Side-chain swaps in a minibinder against a DjlA N-terminal domain

The target is the co-chaperone DjlA N-terminal domain-containing protein from Bacteroidota.

Target sequence: MSTSPKGRSIKLEHFANLVALAYSDNFLDEQEQAFLSERAEEYGLPADEVQKLIKTADELKFIVPLNEEEKEEQLSDIVYMAMIDGDVHEKEYQLCLAIAEKLGFRKKDLDYVIELTKKLWS

Starting binder sequence: QLRRELRRARRRFIYMAIRIRRAYRRYRRAAKEGGSPEELAAILGRIQYYFIIAKILLRLIRIIKRILQ

In silico complex, binder last:
């Protein structure tokens, strides 16, 4: 079931969204690259599809998923990526907020998750 | 590798926190709209399940951080 073409398509779309967001600020640091590589591996994405997405990263648009569970999973990875160095900088916070609202989350929901996560990083 | 497991556990913890937050909002909405006792209990059961997973993940994260120090 987890290996069906349908499941891979959802996972590929999820990964593409992460790539789009990581490249949107024109900086992709070493920790973000490692995170993306790990997620691609965990999803079992073919290397050629991953390379294709990375090569076209500047053309990728964030696509809001239809599935509510996937919205939650995308927000989780986005928050993790924004906090990868232990804090959320203003530019990253505004990006997280914009995406959270598109995914149907409120600002106070995002703020709660970020504050809770900060305590884990400390 | 432990650093990889730490990153994975942190991501899963964040995911549980988001699910708990959303499930709690569903509970409040259902209660306000006169949801049946069975519906309310089901939502609470899901919240309890998510809390159990989150607690396990939090403990795992703390253990891994101590080992990596």
């Amino acid at each position: 079931m987890s290996t069906s073409p349908k499941g891979r398509s959802i996972k590929l779309e999820h990964f593409a969204n992460l790539v789009a967001l990581a490249y949107s600020d024109n900086f992709l640091d070493e920790q973000e690259q490692a995170f993306l590589s790990e997620r691609a591996e965990e999803y079992g994405l073919p290397a050629d599809e991953v390379q294709k997405l990375i090569k076209t990263a500047d053309e990728l648009k964030f696509i809001v998923p239809l599935n509510e569970e996937e919205k939650e999973e995308q927000l989780s990875d986005i928050v993790y990526m924004a906090m990868i160095d232990g804090d959320v900088h203003e530019k990253e916070y505004q990006l997280c907020l914009a995406i959270a609202e598109k995914l149907g989350f409120r600002k106070k929901d995002l703020d709660y998750v970020i504050e809770l996560t900060k305590k884990l990083w400390s | 590798q432990l650093r990889r497991e730490l990153r994975r556990a942190r991501r899963r913890f964040i995911y549980m926190a988001i699910r708990i937050r959303r499930a709690y909002r569903r509970y409040r909405r259902a209660a306000k709209e006169g949801g049946s006792p069975e519906e309310l209990a089901a939502i609470l059961g899901r919240i309890q399940y998510y809390f159990i997973i989150a607690k396990i993940l939090l403990r795992l994260i703390r253990i891994i951080k101590r080992i990596l120090q």

All structures and binding outcomes here are computational predictions, and none has been measured.

Problem: In which direction do the binder swaps F13W and A17I together shift predicted affinity for the target?

Solution: Upward; affinity likely rises, and both swaps are kept. On the binder's first helix, F13 rests against target L116 and L120, while the larger W13 also reaches T117 and W121. A17 only grazes target L116, whereas I17 packs against Y112, V113 and L116. Fuller coverage of this largely nonpolar patch probably explains the gain, though neither swap can be credited alone.

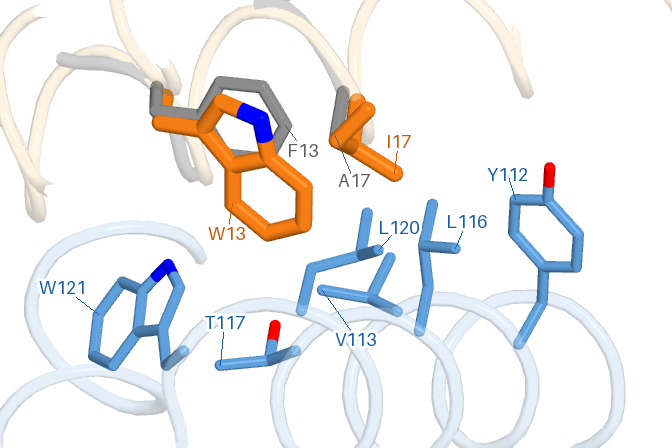
F13W and A17I beside target Y112, L116, L120 and W121, with old side chains gray, new ones orange and target residues blue. In every panel, a dashed line is a polar contact in that particular model; the text follows the consensus of the predictions, so the two can differ.

Problem: Could R7M and R11E, both on the first helix, boost binding?

Solution: No, they likely reduce it sharply and are discarded. Binder R7 forms a salt bridge with target E38, and R11 pairs with E42 and D77 while lying against F35, R39 and Y80. The candidate cannot be placed reliably, so its contacts are unknown. Removing positive charges and putting a glutamate near acidic residues is a plausible cause.

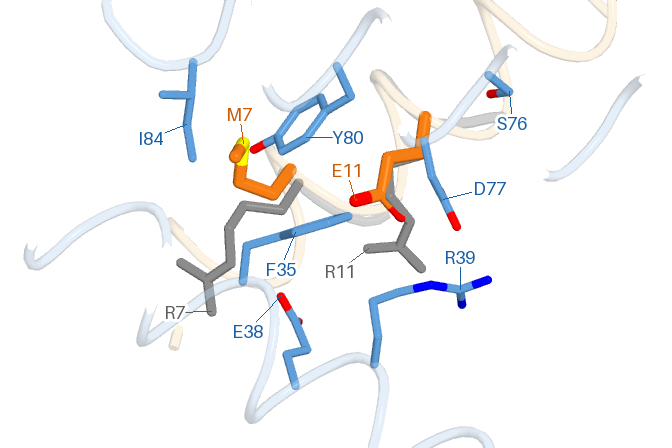
R11E and R7M laid onto the earlier design's pose, near target F35, E38, R39, D77 and Y80.

Problem: Are Y15K and L58F expected to increase affinity?

Solution: No; little change is expected, so neither is adopted. Binder Y15 lies against target E72, E73 and S76 and hydrogen-bonds to the S76 backbone. K15 trades all this for a salt bridge with E73, perhaps an even exchange. On the second helix, F58 touches target L120 just as L58 does.

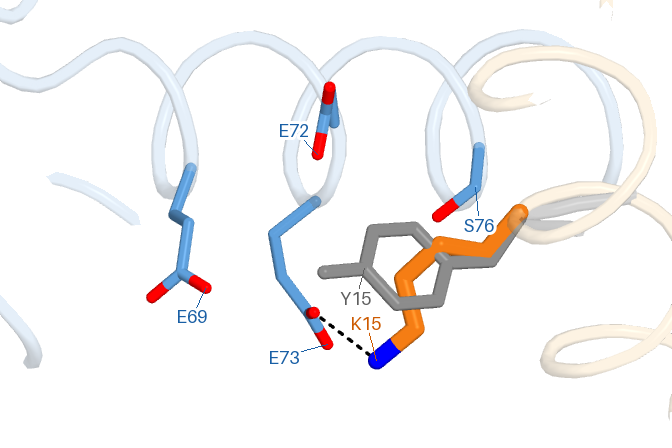
Y15K near target E72, E73 and S76.

Problem: Sort the candidate with I18V and L58A into one of three bins: stronger binder, weaker binder or no change.

Solution: Stronger binder, by prediction, and both swaps carry forward. Binder V18 keeps isoleucine's contacts with target E72, L75, S76, F105 and V113, and A58 still meets L120. Elsewhere, binder K65 gains a hydrogen bond to the target S122 backbone, while R8 loses its salt bridge with E42 and backbone hydrogen bonds to S76 disappear. Smaller side chains may seat better, but the contacts do not clearly explain the gain.

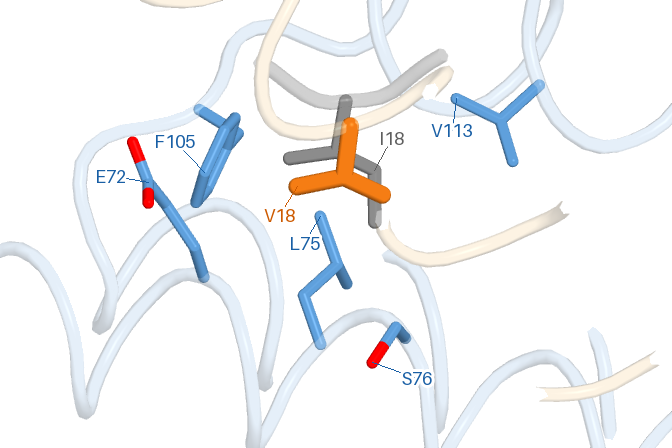
I18V among target E72, L75, S76, F105 and V113.

Problem: Is the R11Q and R21Y candidate predicted to bind more strongly than the best design so far?

Solution: No, it is predicted to be much weaker and is dropped. Binder Q11 still touches target F35 and Y80 and hydrogen-bonds to R39, but loses arginine's salt bridges with E38 and E42. Farther along the helix, Y21 replaces a salt bridge to target D109 with a hydrogen bond, and binder I17 loses contact with target Y112. Lost charge pairing at position 11 is a likely cause, though the bulky tyrosine may contribute.

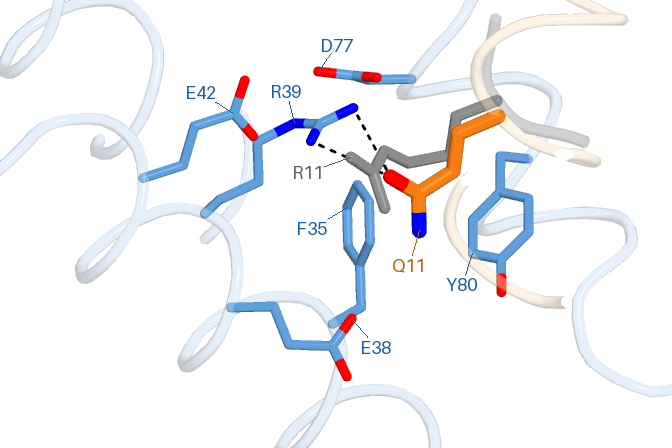
R11Q near target F35, E38, R39, E42 and Y80.

Problem: Predict the direction in which R11A and K65L shift affinity.

Solution: Downward; affinity likely drops steeply, and neither swap stays. The model finds no dependable placement for this candidate. Alanine lacks the charge and reach that binder R11 uses to engage target E38, E42, F35 and Y80. On the second helix, leucine cannot make K65's side-chain hydrogen bonds to the backbone of target W121 and S122. Either loss could matter, but R11 is the recurring suspect.

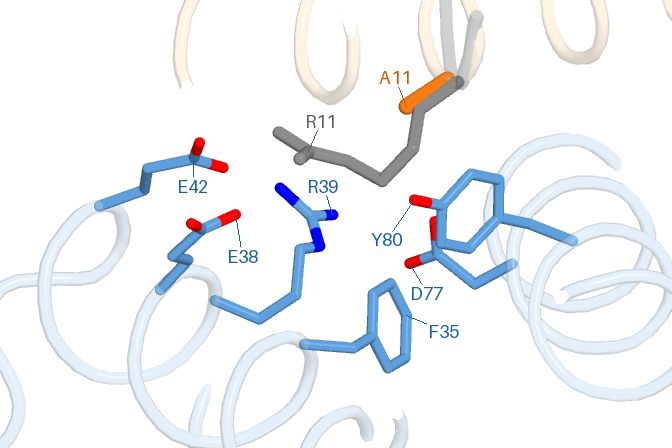
R11A laid onto the earlier design's pose, near target F35, E38, E42 and Y80.

Problem: Could Y15L boost binding?

Solution: Yes, it likely does, and it joins the best design so far. Binder L15 rests on the same target residues as tyrosine, E72, E73 and S76, while binder R19, a helical turn away, gains a salt bridge with E73. This lone swap earns the credit, perhaps because leucine preserves the packing while leaving R19 more room.

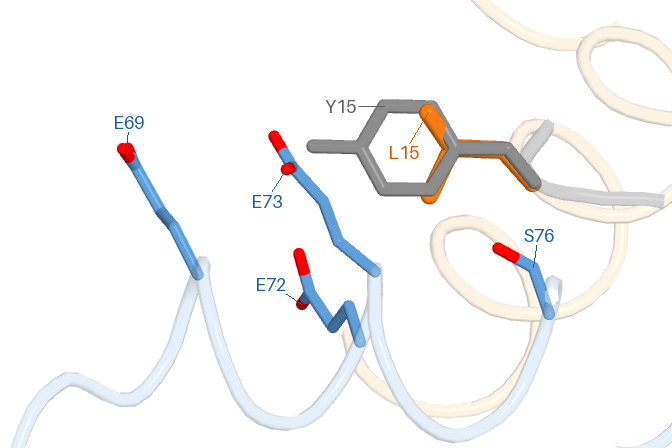
Y15L beside target E72, E73 and S76.

Problem: Are R11K and R22E expected to increase affinity?

Solution: No; a large decrease is expected, and both are rejected. Binder K11 stays positive and close to target R39, but loses arginine's salt bridges with E42 and D77 and its packing on Y80. Charge alone seems not to replace arginine's longer reach and broad tip. Meanwhile, binder E22 gives up a salt bridge with target E68 and faces like charges at E68 and D109, so the blame may be shared.

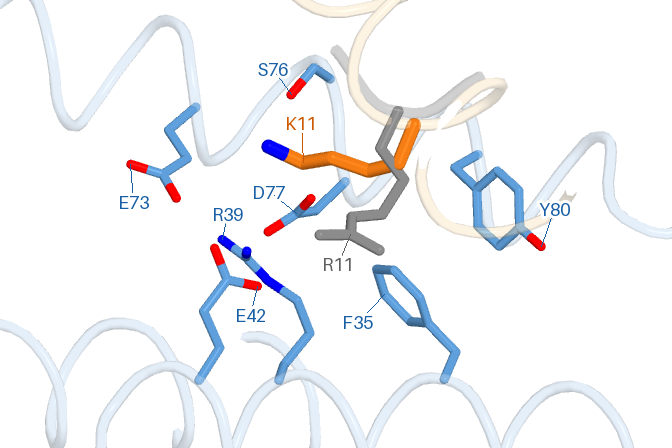
R11K near target F35, R39, E42, D77 and Y80.

Problem: Does the candidate with R7L and R22N sort as stronger, weaker or unchanged?

Solution: Unchanged, by prediction, so it is set aside. Binder L7 loses the salt bridge with target E38 but packs against F35, E38 and Y80, and binder R8 takes over the pairing with E38. Binder N22 leaves target E68, hydrogen-bonds to E72 and touches F105. Both arginines appear replaceable when other contacts compensate.

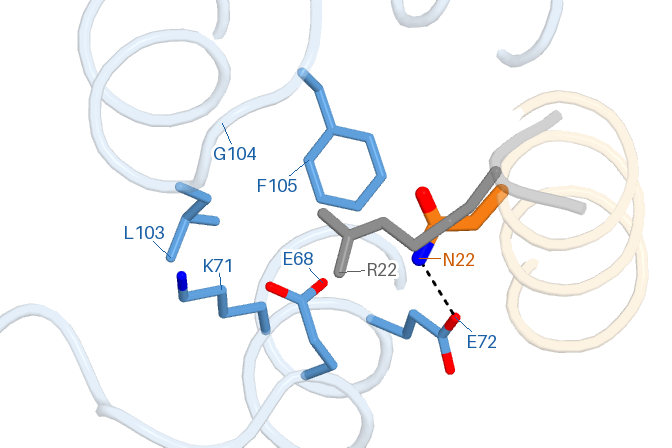
R22N near target E68, E72 and F105.

Problem: Is the R21V and R25N candidate a stronger predicted binder than the best design so far?

Solution: Yes, stronger in the model, and both swaps are retained. Each of these first-helix arginines pairs with target D109 but also sits near the positive R106. Binder V21 keeps the packing against target D109 and Y112, and N25 hydrogen-bonds to R106 and D109. Relieving repulsion with compact, neutral side chains plausibly outweighs the lost salt bridges.

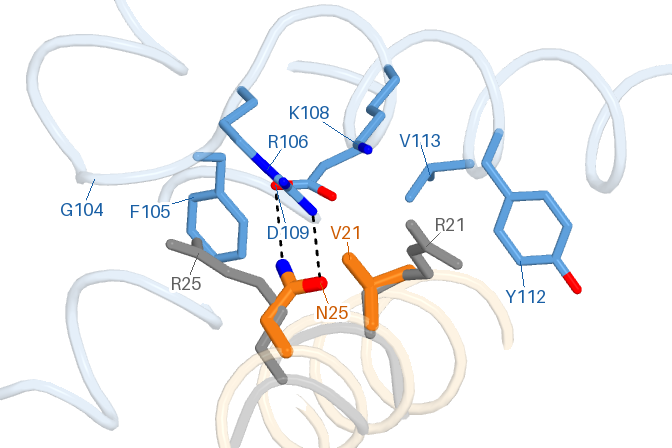
R21V and R25N near target R106, D109 and Y112.

Problem: Which way do R12E and R22G shift predicted affinity?

Solution: Upward; affinity likely rises, and both are carried forward. Binder position 12 has no lasting target contact before or after. G22 surrenders arginine's salt bridges with target E68 and E72 and only brushes E72 and F105. However, binder R26 now pairs with E72, R19 hydrogen-bonds to the E69 backbone and V21 reaches F105. Glycine usually destabilizes a helix, but here it may make room for its neighbors. The share due to R12E is unknown.

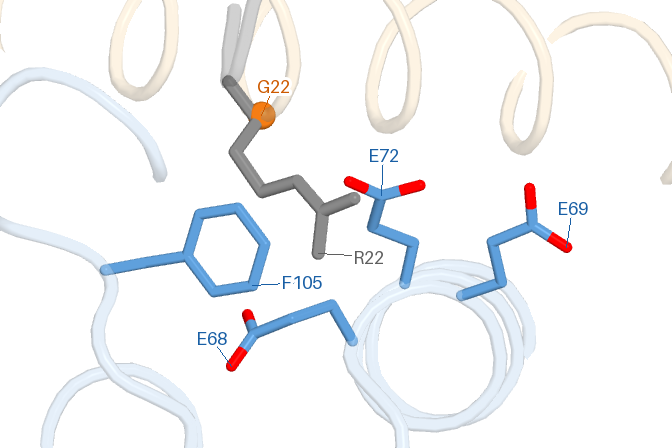
R22G beside target E68, E69, E72 and F105.

Problem: Could R28E and K65H boost binding?

Solution: No, binding likely stays level, and the pair is left out. On the first helix, E28 turns a like-charge approach to target R106 into a salt bridge. On the second, H65 loses lysine's hydrogen bond to the target S122 backbone. The effects may cancel, or both may be minor.

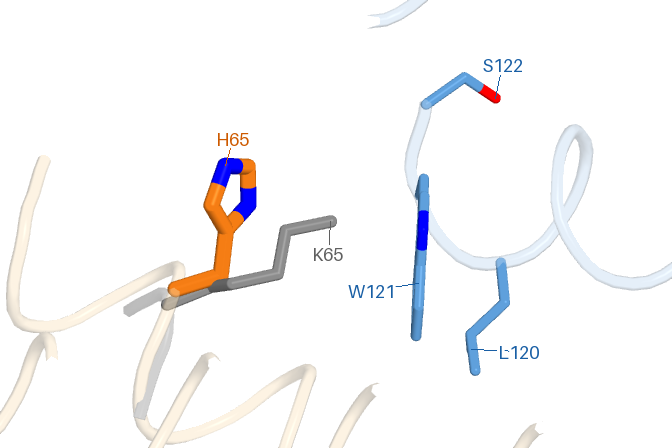
K65H near target L120, W121 and S122.

Problem: Are I14S and R62F expected to increase affinity?

Solution: No; a decrease is expected, so neither is kept. Binder I14 nestles among target S76, V79, Y80, T117 and W121, whereas the small, polar S14 makes only glancing contact. Position 62, on the second helix, has no consistent target contact as either residue. Lost hydrophobic packing at position 14 is therefore the likelier cause.

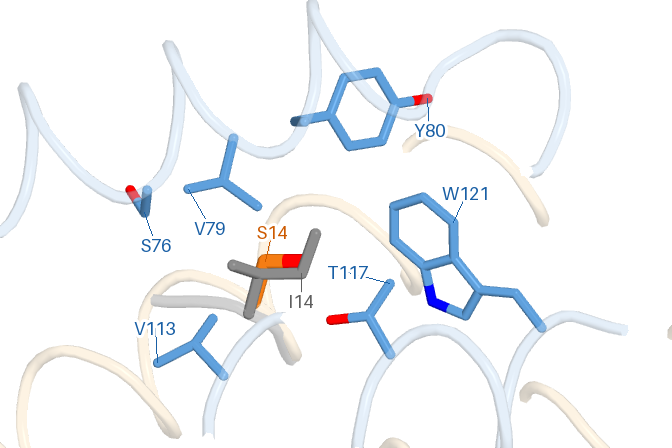
I14S among target S76, V79, Y80, T117 and W121.

Problem: Which bin fits I14V with L15I: stronger binder, weaker binder or no change?

Solution: No change is predicted, and the best design so far stands. Binder V14 holds on to target S76, V79 and W121 but lets go of Y80 and T117. Binder I15 keeps target S76 but loses E73. Branched nonpolar side chains seem adequate here, and new packing of binder A58 and I61 against target L120 may offset the losses.

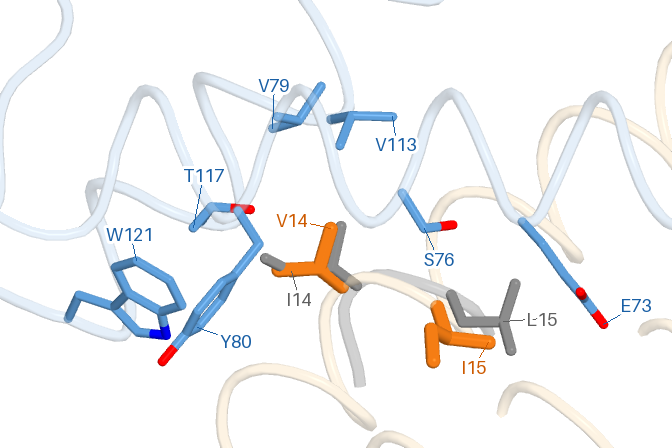
I14V and L15I near target E73, S76, V79, Y80 and W121.

Problem: Is the R10K and V21I candidate predicted to bind more strongly than the best design so far?

Solution: No, it is predicted to be equivalent and is not adopted. Binder K10 lies against target W121 as arginine does, and I21 touches the same F105, D109 and Y112 as valine. These conservative first-helix swaps preserve both chemistry and partners.

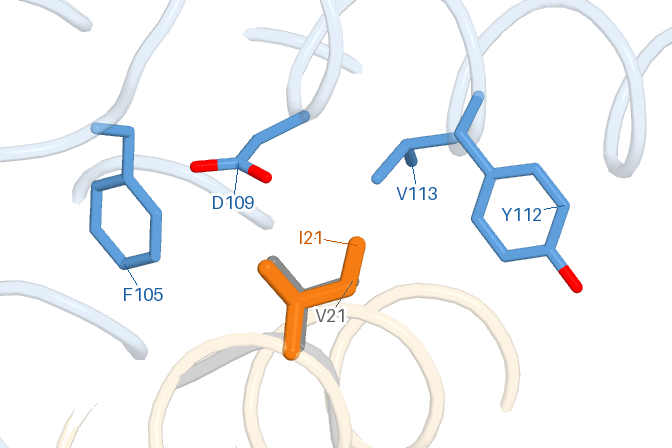
V21I beside target F105, D109 and Y112.

Problem: Predict how R4K and I17M shift affinity.

Solution: In neither direction; affinity is likely about the same, and both are passed over. Near the start of the first helix, K4 loses arginine's salt bridge with target E41. Binder M17 keeps target V113 but no longer packs against Y112 or L116. Binder A58 and I61 gain contact with target L120, which may compensate, though the contacts do not settle this.

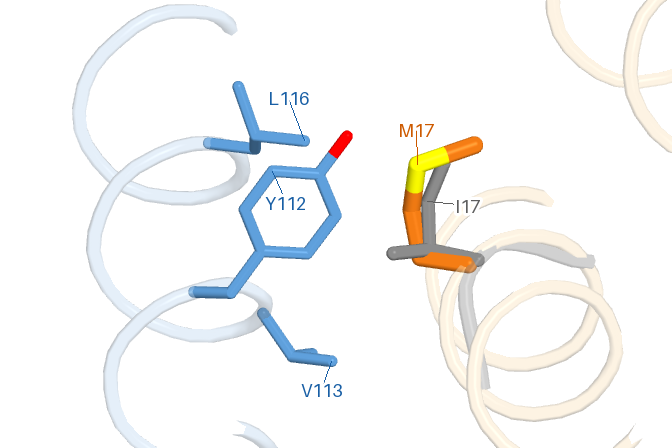
I17M near target Y112, V113 and L116.

Problem: Could R10K alone boost binding?

Solution: No, binding likely stays level, so R10 remains. Either binder side chain leans on target W121, probably through the hydrocarbon stretch they share. This also suggests that V21I, paired with R10K earlier, has little effect of its own.

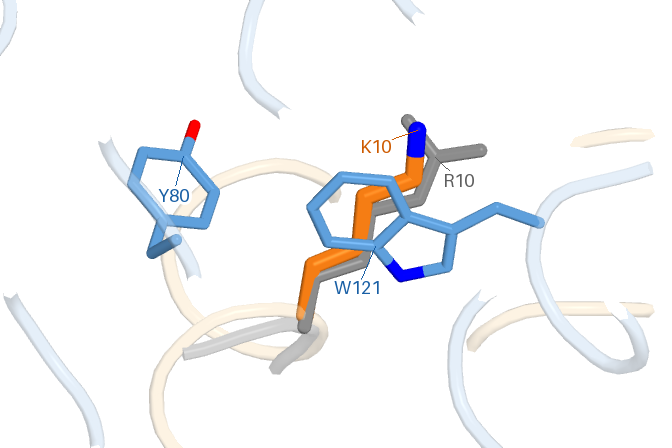
R10K near target Y80 and W121.

The best design overall carries R12E, F13W, Y15L, A17I, I18V, R21V, R22G, R25N and L58A. It has a confidently modelled interface and is predicted to bind far better than the starting design.

Final binder sequence: QLRRELRRARREWILMIVRIVGAYNRYRRAAKEGGSPEELAAILGRIQYYFIIAKILARLIRIIKRILQ

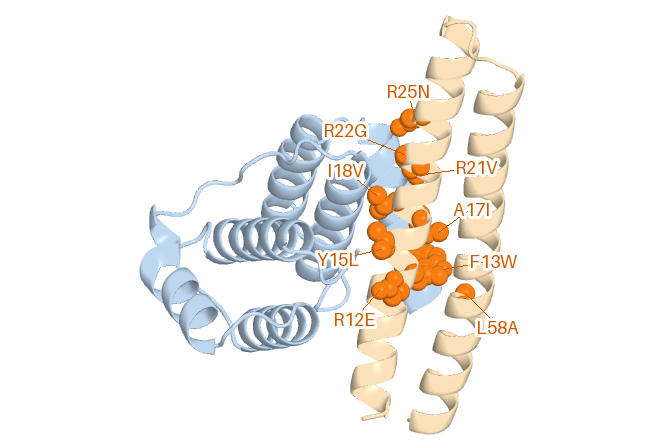
The final complex, with the target pale blue, the binder pale orange and side chains that differ from the start as orange spheres.

The predictions favor a binder whose first helix presents a nonpolar face: tryptophan at 13 against target L116 and L120, isoleucine or valine at 14 against V79, leucine at 15 against S76, isoleucine or methionine at 17 against V113, and valine at 18 against L75 and F105. Near target R106 and D109, they favor a compact nonpolar residue at binder position 21 and neutral asparagine at 25, with glycine nearby at 22. Most of these preferences come from paired swaps.

Around that face, the predictions favor arginines that meet acidic target residues, with binder R19 and R26 near E72, and above all R11 between E38 and E42. Every candidate replacing R11, even with lysine, is predicted to bind far worse, although each also carries another swap. They argue against replacing R11, placing a small polar residue at 14, putting glutamate at 22, or crowding target R106 with positive charge.